# Nanobody variants against ribosomal protein bS6

The target is small ribosomal subunit protein bS6 from Trichormus variabilis.

Target sequence: MSTVYETLYILRPDLTDEQVELAIAKYQNLLQEQGATDIEVQNRGKRRLAYEIKKQRDGFYVQFNYNAPGKAIAILERAMRLSEEVIRYLTVKQEVTKEKEDKVAVTA

Starting nanobody, numbered sequentially along the chain: QLQLVESGGGLVQAGGSLRLSCTASGSVYLAGWFRQGPGKEREFVAYIGWKNGNAYYADSVKGRFTISRDNAKNTLYLQMNSLKSEDTAVYYCAAVESPFDPDPVWGKGTRVTVSS

Backbone model:
């Protein structure tokens, strides 16, 4: 069984573009190893979206949208929690229907 | 300690082929190639998951370059075909040992020059 998730995470602002690309690749590969599919990556970085972050510290903002078994989320978030490069992360379980209903958010 | 040593660079005519190698001295989780051309910023070329073998490429090299690895030799490869003058660059190998390591290890680079 797999579910649609969205993970938004923020990388330290002092990373080079190369370090950001490798970090993205690392987490994408981890999800794939855990059975994730249809992984869409949005590197929101400072260059493209820098002026949108008013209250947060500077950083590289990255968004993954993907299908995965629930265990994949725990493994991904543990890797991010233990890392020195990820400042913040949040994973939200997605409902694919437009109908109004009570929502249950999955957070770290 | 993971160390990376590139080799295989050189002078090659446009339309030609060249294979780069990067030998690792330790465990590899994810590895890839970056390049920096004259007067340009360093750019991503390709990466490969060491266990699963899944490869990802920059658009500029898709269909011409192939990344691969040989787990027995602990070696990363980049097969470059249909080379163009704009492929002239110093090519760098980069790798991480685990999904938990924040810092990649970089090789010193190997120069590729494509002449017409």
């Amino acid at each position: 069984m797999s579910t649609v998730y969205e993970t938004l995470y923020i990388l330290r602002p002092d990373l080079t573009d190369e370090q950001v690309e490798l970090a993205i690749a690392k987490y994408q590969n981890l999800l794939q190893e855990q059975g994730a599919t249809d992984i869409e990556v949005q590197n929101r970085g400072k260059r493209r979206l820098a002026y949108e972050i008013k209250k947060q510290r500077d950083g590289f903002y990255v968004q993954f949208n993907y299908n995965a078994p629930g265990k994949a989320i725990a493994i991904l978030e543990r890797a991010m929690r233990l890392s020195e490069e990820v400042i913040r992360y949040l994973t939200v379980k997605q409902e694919v229907t437009k109908e109004k209903e009570d929502k249950v958010a999955v957070t770290a | 300690q993971l160390q990376l040593v590139e080799s295989g660079g050189g002078l090659v005519q446009a339309g030609g082929s060249l294979r780069l190698s990067c030998t690792a001295s330790g465990s590899v989780y994810l590895a890839g190639w970056f390049r920096q051309g004259p007067g340009k910023e360093r750019e991503f070329v390709a990466y490969i998951g060491w266990k699963n073998g899944n490869a990802y490429y920059a658009d500029s090299v898709k269909g011409r370059f192939t990344i691969s690895r040989d787990n027995a030799k602990n070696t990363l490869y980049l097969q470059m075909n249909s080379l163009k003058s704009e492929d002239t660059a110093v090519y760098y190998c980069a790798a991480v040992e685990s999904p938990f390591d924040p810092d990649p290890v970089w090789g010193k680079g190997t120069r590729v020059t494509v002449s017409s």

Every structure and binding outcome here is computed, and nothing has been measured.

## Opposite the target's K26 and N29

What does G49K do? The binder's G49 has no side chain and only grazes target N29.

Result: Computed binding goes down sharply, and the model cannot place the nanobody with confidence. A long, charged lysine probably lacks room here. The starting design remains the template, the sequence on which the next variant is built.

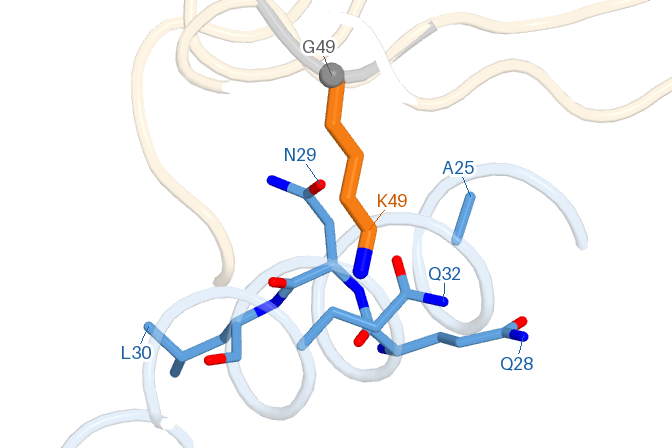
G49K laid onto the template's pose, with the old residue in gray, the new side chain in orange and target A25, Q28, N29, L30 and Q32 in blue. Only one of the repeated predictions is pictured each time, with dashes for its possible hydrogen bonds; the text goes by what most predictions agree on, which may be fewer bonds.

How does P99D fare? The binder's P99 rests against target L30, and its backbone hydrogen-bonds to target K26.

Result: This variant is far less likely to bind, by the model, and has no reliable docked position. Burying a carboxylate beside the target's leucine may be too costly.

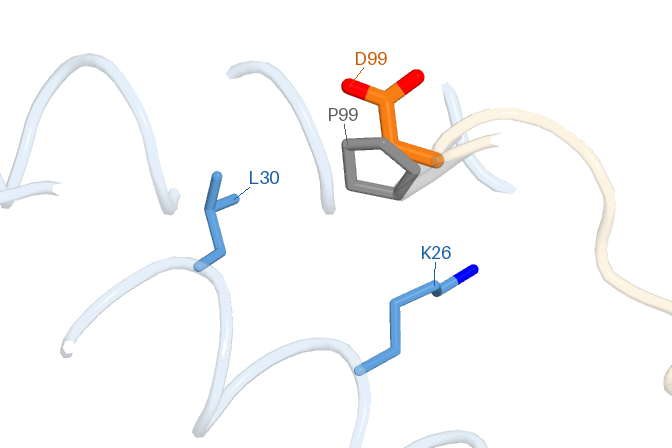
P99D beside target K26 and L30.

What happens with V96L? The binder's V96 lies against target K26.

Result: The modelled interaction gets stronger, and V96L enters the template. Leucine keeps the K26 contact and also reaches target L22, so its extra length likely buries more nonpolar surface on the helix.

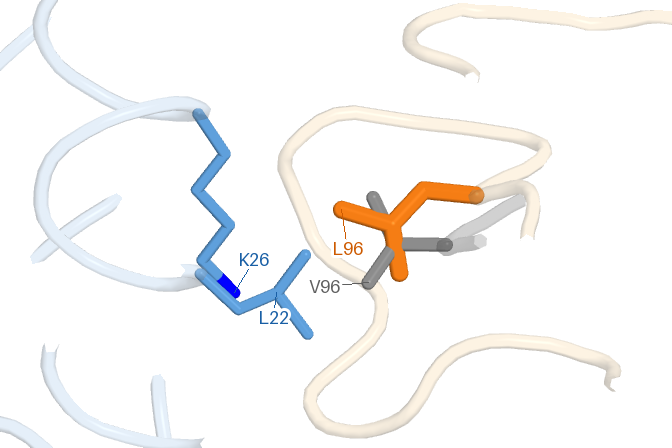
V96L with target L22 and K26.

## Along the helix from A25 to E33

What do Y47R, K51I and P99K do together? In the template, Y47 touches target A25, K51 touches target E33, and P99 touches target L30.

Result: The combination is a poorer predicted binder and is set aside. R47 keeps the A25 contact, forms a salt bridge with target E21 and hydrogen-bonds to target Q28. I51 has no lasting partner, while K99 still meets target L30. Elsewhere, hydrogen bonds shift and the binder's L30 loses target K26 and N29. Lost packing may outweigh the new salt bridge, but no single mutation can be blamed.

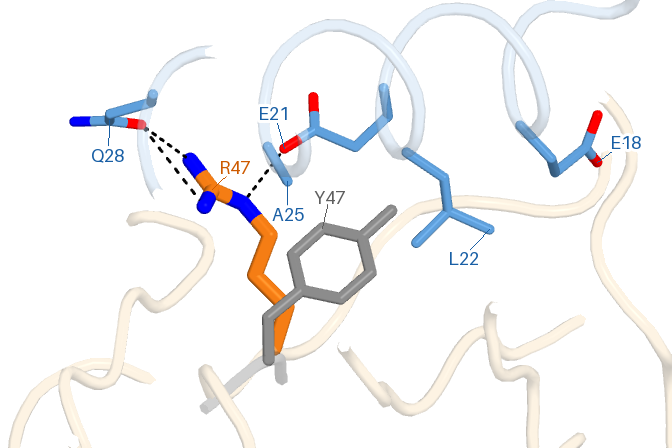
Y47R among target E18, E21, L22, A25 and Q28.

And K51F alone? The binder's lysine sits alongside target E33.

Result: The mutation is predicted to weaken binding greatly, leaving the complex without a trustworthy arrangement. A rigid, uncharged ring plausibly suits this acidic neighbor less than a flexible, positive chain does. K51 stays.

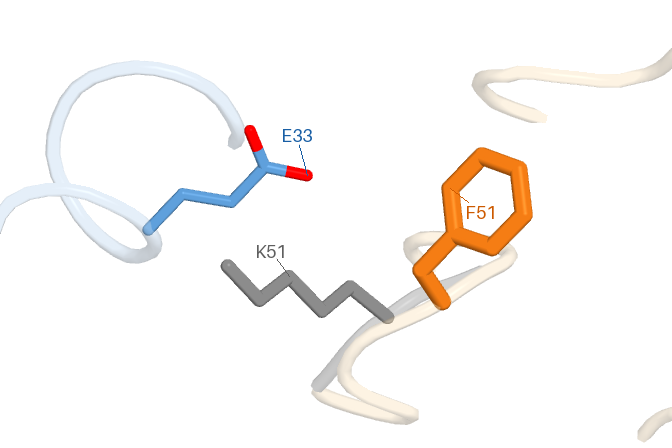
K51F next to target E33.

## The helix face under binder positions 29 and 30

What does L30I change? The binder's L30 nestles among target A25, K26 and N29.

Result: Computed binding drops steeply. Isoleucine touches the same residues, and binder N54 even gains a hydrogen bond to target Q32, so the contacts do not explain the loss. Branching closer to the backbone may fit awkwardly.

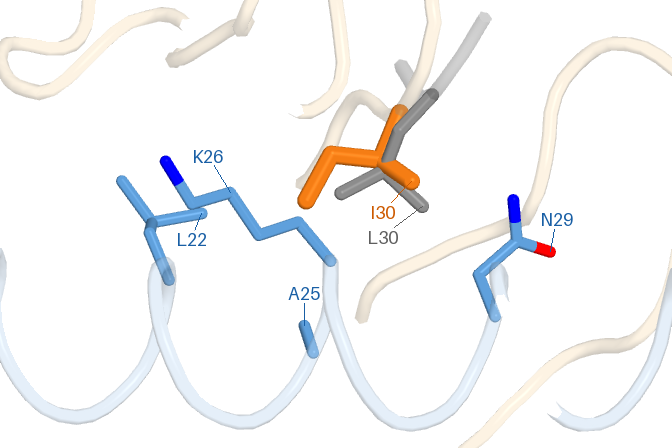
Binder L30I facing target L22, A25, K26 and N29.

How about L30M? This puts an unbranched chain where the binder's leucine meets target A25, K26 and N29.

Result: The variant is a much poorer predicted binder. Methionine holds A25 and K26 but loses N29, and binder K51 parts from target E33. A more flexible chain may fill the site less snugly.

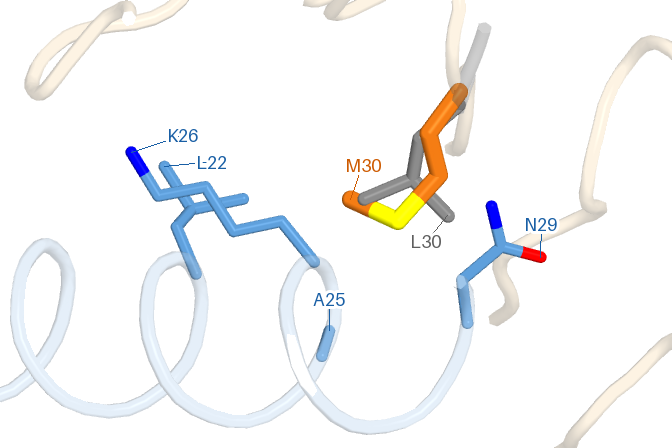
Binder L30M against target L22, A25, K26 and N29.

What follows from Y29Q? The binder's Y29 lies across target K26, N29, L30 and E33, hydrogen-bonding to N29 and to the backbone of K26 and L30.

Result: The modelled interaction becomes far weaker. Glutamine only brushes target N29 and E33. Although it can form hydrogen bonds, it probably cannot replace the ring's broad surface.

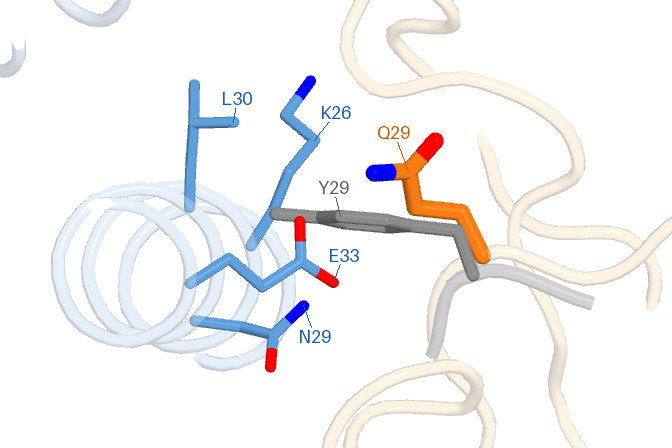
Y29Q with target K26, N29, L30 and E33.

What about Y29F? It removes just the hydroxyl from the binder tyrosine that covers and hydrogen-bonds to this patch.

Result: Computed binding is essentially unchanged, and the template keeps Y29. Phenylalanine still covers target K26, N29, L30 and E33 and has a backbone hydrogen bond with N29, but the bonds to K26 and L30 disappear. Set beside Y29Q, this suggests that the ring matters more than the hydroxyl.

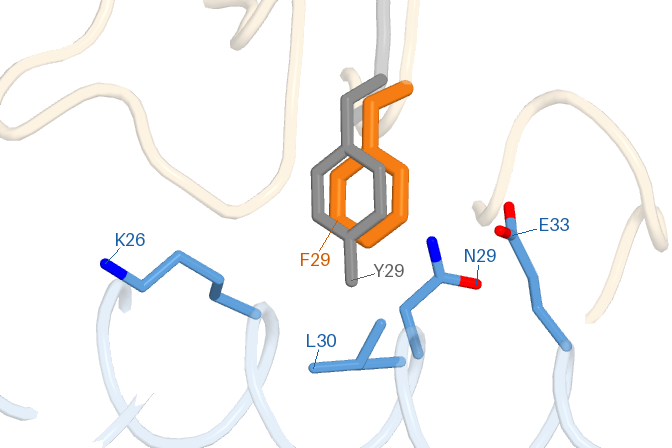
Y29F alongside target K26, N29, L30 and E33.

How does a ring fare next door, in L30F? The binder's leucine again starts out against target A25, K26 and N29.

Result: By the model, binding is far less likely, so the template retains L30. Phenylalanine keeps those contacts and adds target L22, but binder Y29 loses its packing against target K26 and N29, and binder K51 loses target E33. The larger ring seems to gain its contact by displacing its neighbors.

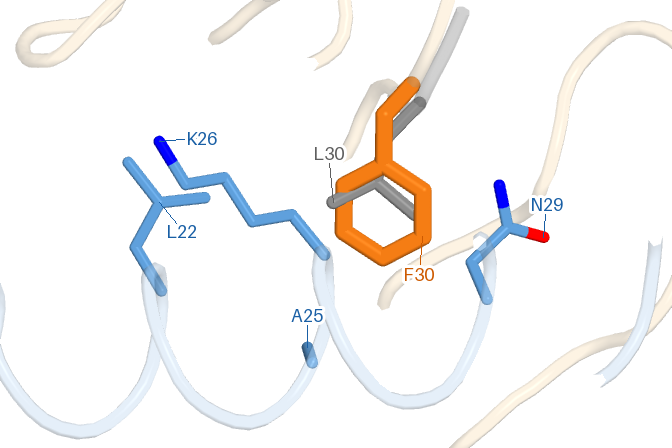
Binder L30F near target L22, A25, K26 and N29.

## The binder's long loop and the contacts around E33

What is the effect of P99V? In the current template, P99 leans on target L30.

Result: This is a better predicted binder, and P99V joins V96L in the template. Valine contacts target K26, Y27 and L30 and makes a backbone hydrogen bond to K26. Binder N54 also gains packing and a hydrogen bond with target Q32. A compact nonpolar residue without proline's backbone constraint may let the loop settle more closely.

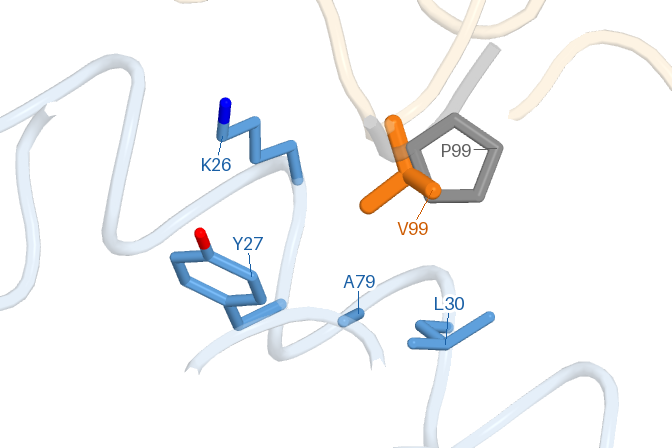
P99V with target K26, Y27, L30 and A79.

What comes of combining L30I, K51R and V99Y? The binder's L30 touches target A25, K26 and N29, its K51 touches target E33, and its V99 meets target K26, Y27 and L30.

Result: Computed binding goes down, and none of these is kept. I30 retains leucine's contacts, and R51 forms a salt bridge with E33. Y99 keeps the backbone bond to K26 and touches target L30 and A79, but no longer packs against K26 or Y27. L30I is a suspect, given its earlier result alone, though its share here is unknown.

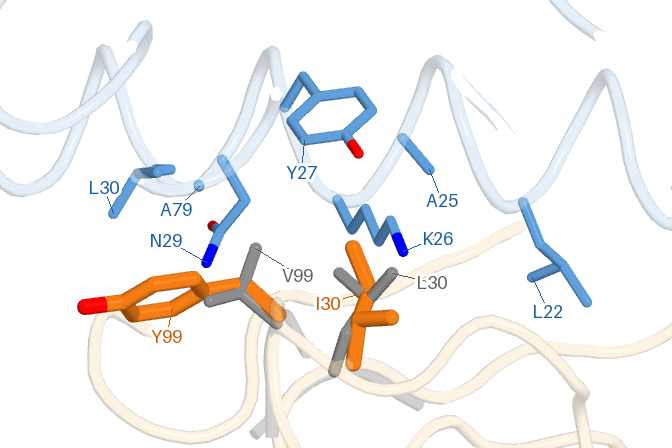
Binder V99Y and L30I among target L22, A25, K26, Y27, N29, L30 and A79.

How do N52Y, L96F and P102L fare as a set? The binder's L96 sits against target L22 and K26. Its N52 only skims target Q32 and E33, as its P102 does target L22, K26, E84 and E85.

Result: Together they are predicted to strengthen binding, and all three enter the template. Y52 rests on target E33, F96 keeps L22 and K26, and L102 settles against E85. Larger side chains may fill loose spaces, though this variant cannot show which ones matter.

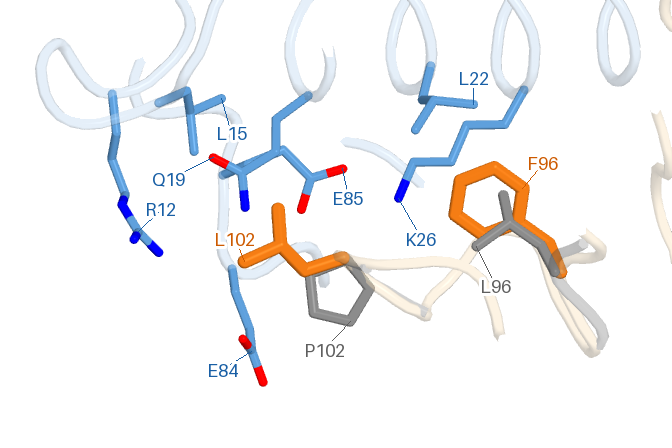
P102L and L96F with target R12, L15, Q19, L22, K26, E84 and E85.

What does the reversal Y52N do? It removes the binder ring lying on target E33.

Result: The modelled interaction stays about as strong, and the template keeps Y52. Asparagine hydrogen-bonds to target N29 instead. The previous gain therefore probably comes from L96F, P102L or both.

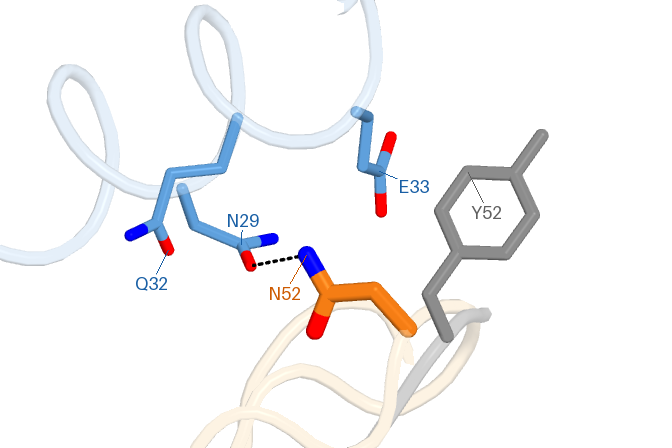
Y52N beside target N29, Q32 and E33.

What happens with F96Y, V99L and D103T? The binder's F96 contacts target L22 and K26, its V99 now meets target K26, Y27 and A79, and its D103 hydrogen-bonds to target Q19.

Result: The variant is less likely to bind, by the model, and is dropped. Y96 keeps the same partners, L99 trades target A79 for target L30, and T103 makes no persistent contact. A hydrogen bond to target Q28 passes from binder Y47 to Y56. Losing the Q19 bond or placing a hydroxyl near L22 could contribute, but the effects cannot be separated.

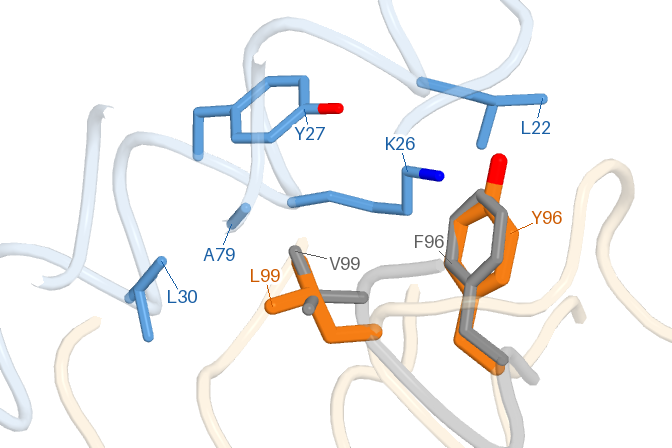
V99L and F96Y facing target L22, K26, Y27, L30 and A79.

Does D101S make a difference? The binder's D101 hydrogen-bonds to target K26 through its backbone.

Result: Computed binding holds roughly steady, and D101 remains. Serine makes the same backbone bond, which suggests that the negative charge contributes little.

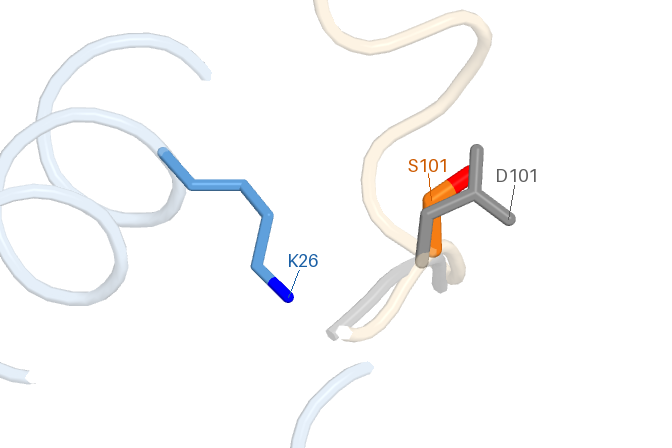
D101S with target K26.

## The whole interface

The best design overall is the template produced by N52Y, L96F and P102L. It differs from the start by N52Y, V96F, P99V and P102L, and is a far better predicted binder, with a confidently modelled interface.

Final sequence: QLQLVESGGGLVQAGGSLRLSCTASGSVYLAGWFRQGPGKEREFVAYIGWKYGNAYYADSVKGRFTISRDNAKNTLYLQMNSLKSEDTAVYYCAAFESVFDLDPVWGKGTRVTVSS

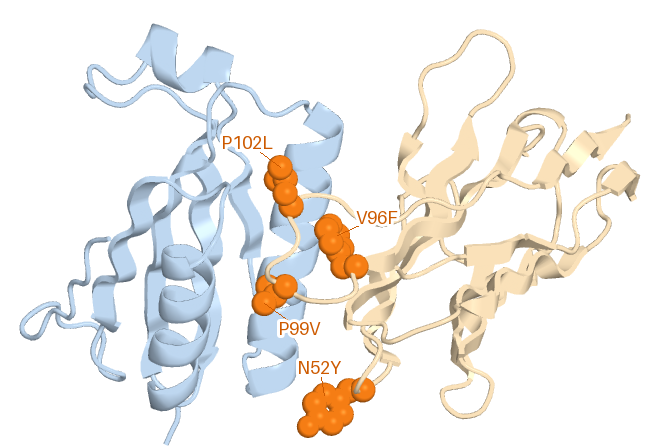
The final complex, with the target in pale blue, the binder in pale orange and side chains that differ from the start as orange spheres.

The predictions favor close nonpolar packing along the target helix from L22 to E33, centered on K26. Lysine offers both a hydrocarbon stem for side chains to lie against and a charged tip for hydrogen bonding. Binder position 29 does well with an aromatic ring, either tyrosine or phenylalanine. Position 30 favors leucine specifically, over isoleucine, methionine and phenylalanine.

In the binder's long loop, the model prefers a hydrophobic residue larger than valine at 96 and a compact valine at 99, with F96 and L102 supported only jointly. Positions 52 and 101 tolerate the alternatives tried. Binder F100 against target A79 and L82, and binder R42 and W106 at target E18, also line the interface, though no variant tests them.

The predictions argue against lysine at binder position 49, aspartate at 99, phenylalanine at 51 and glutamine at 29. They also favor preserving the packing of binder Y29 and L30 over adding a contact or salt bridge at its expense.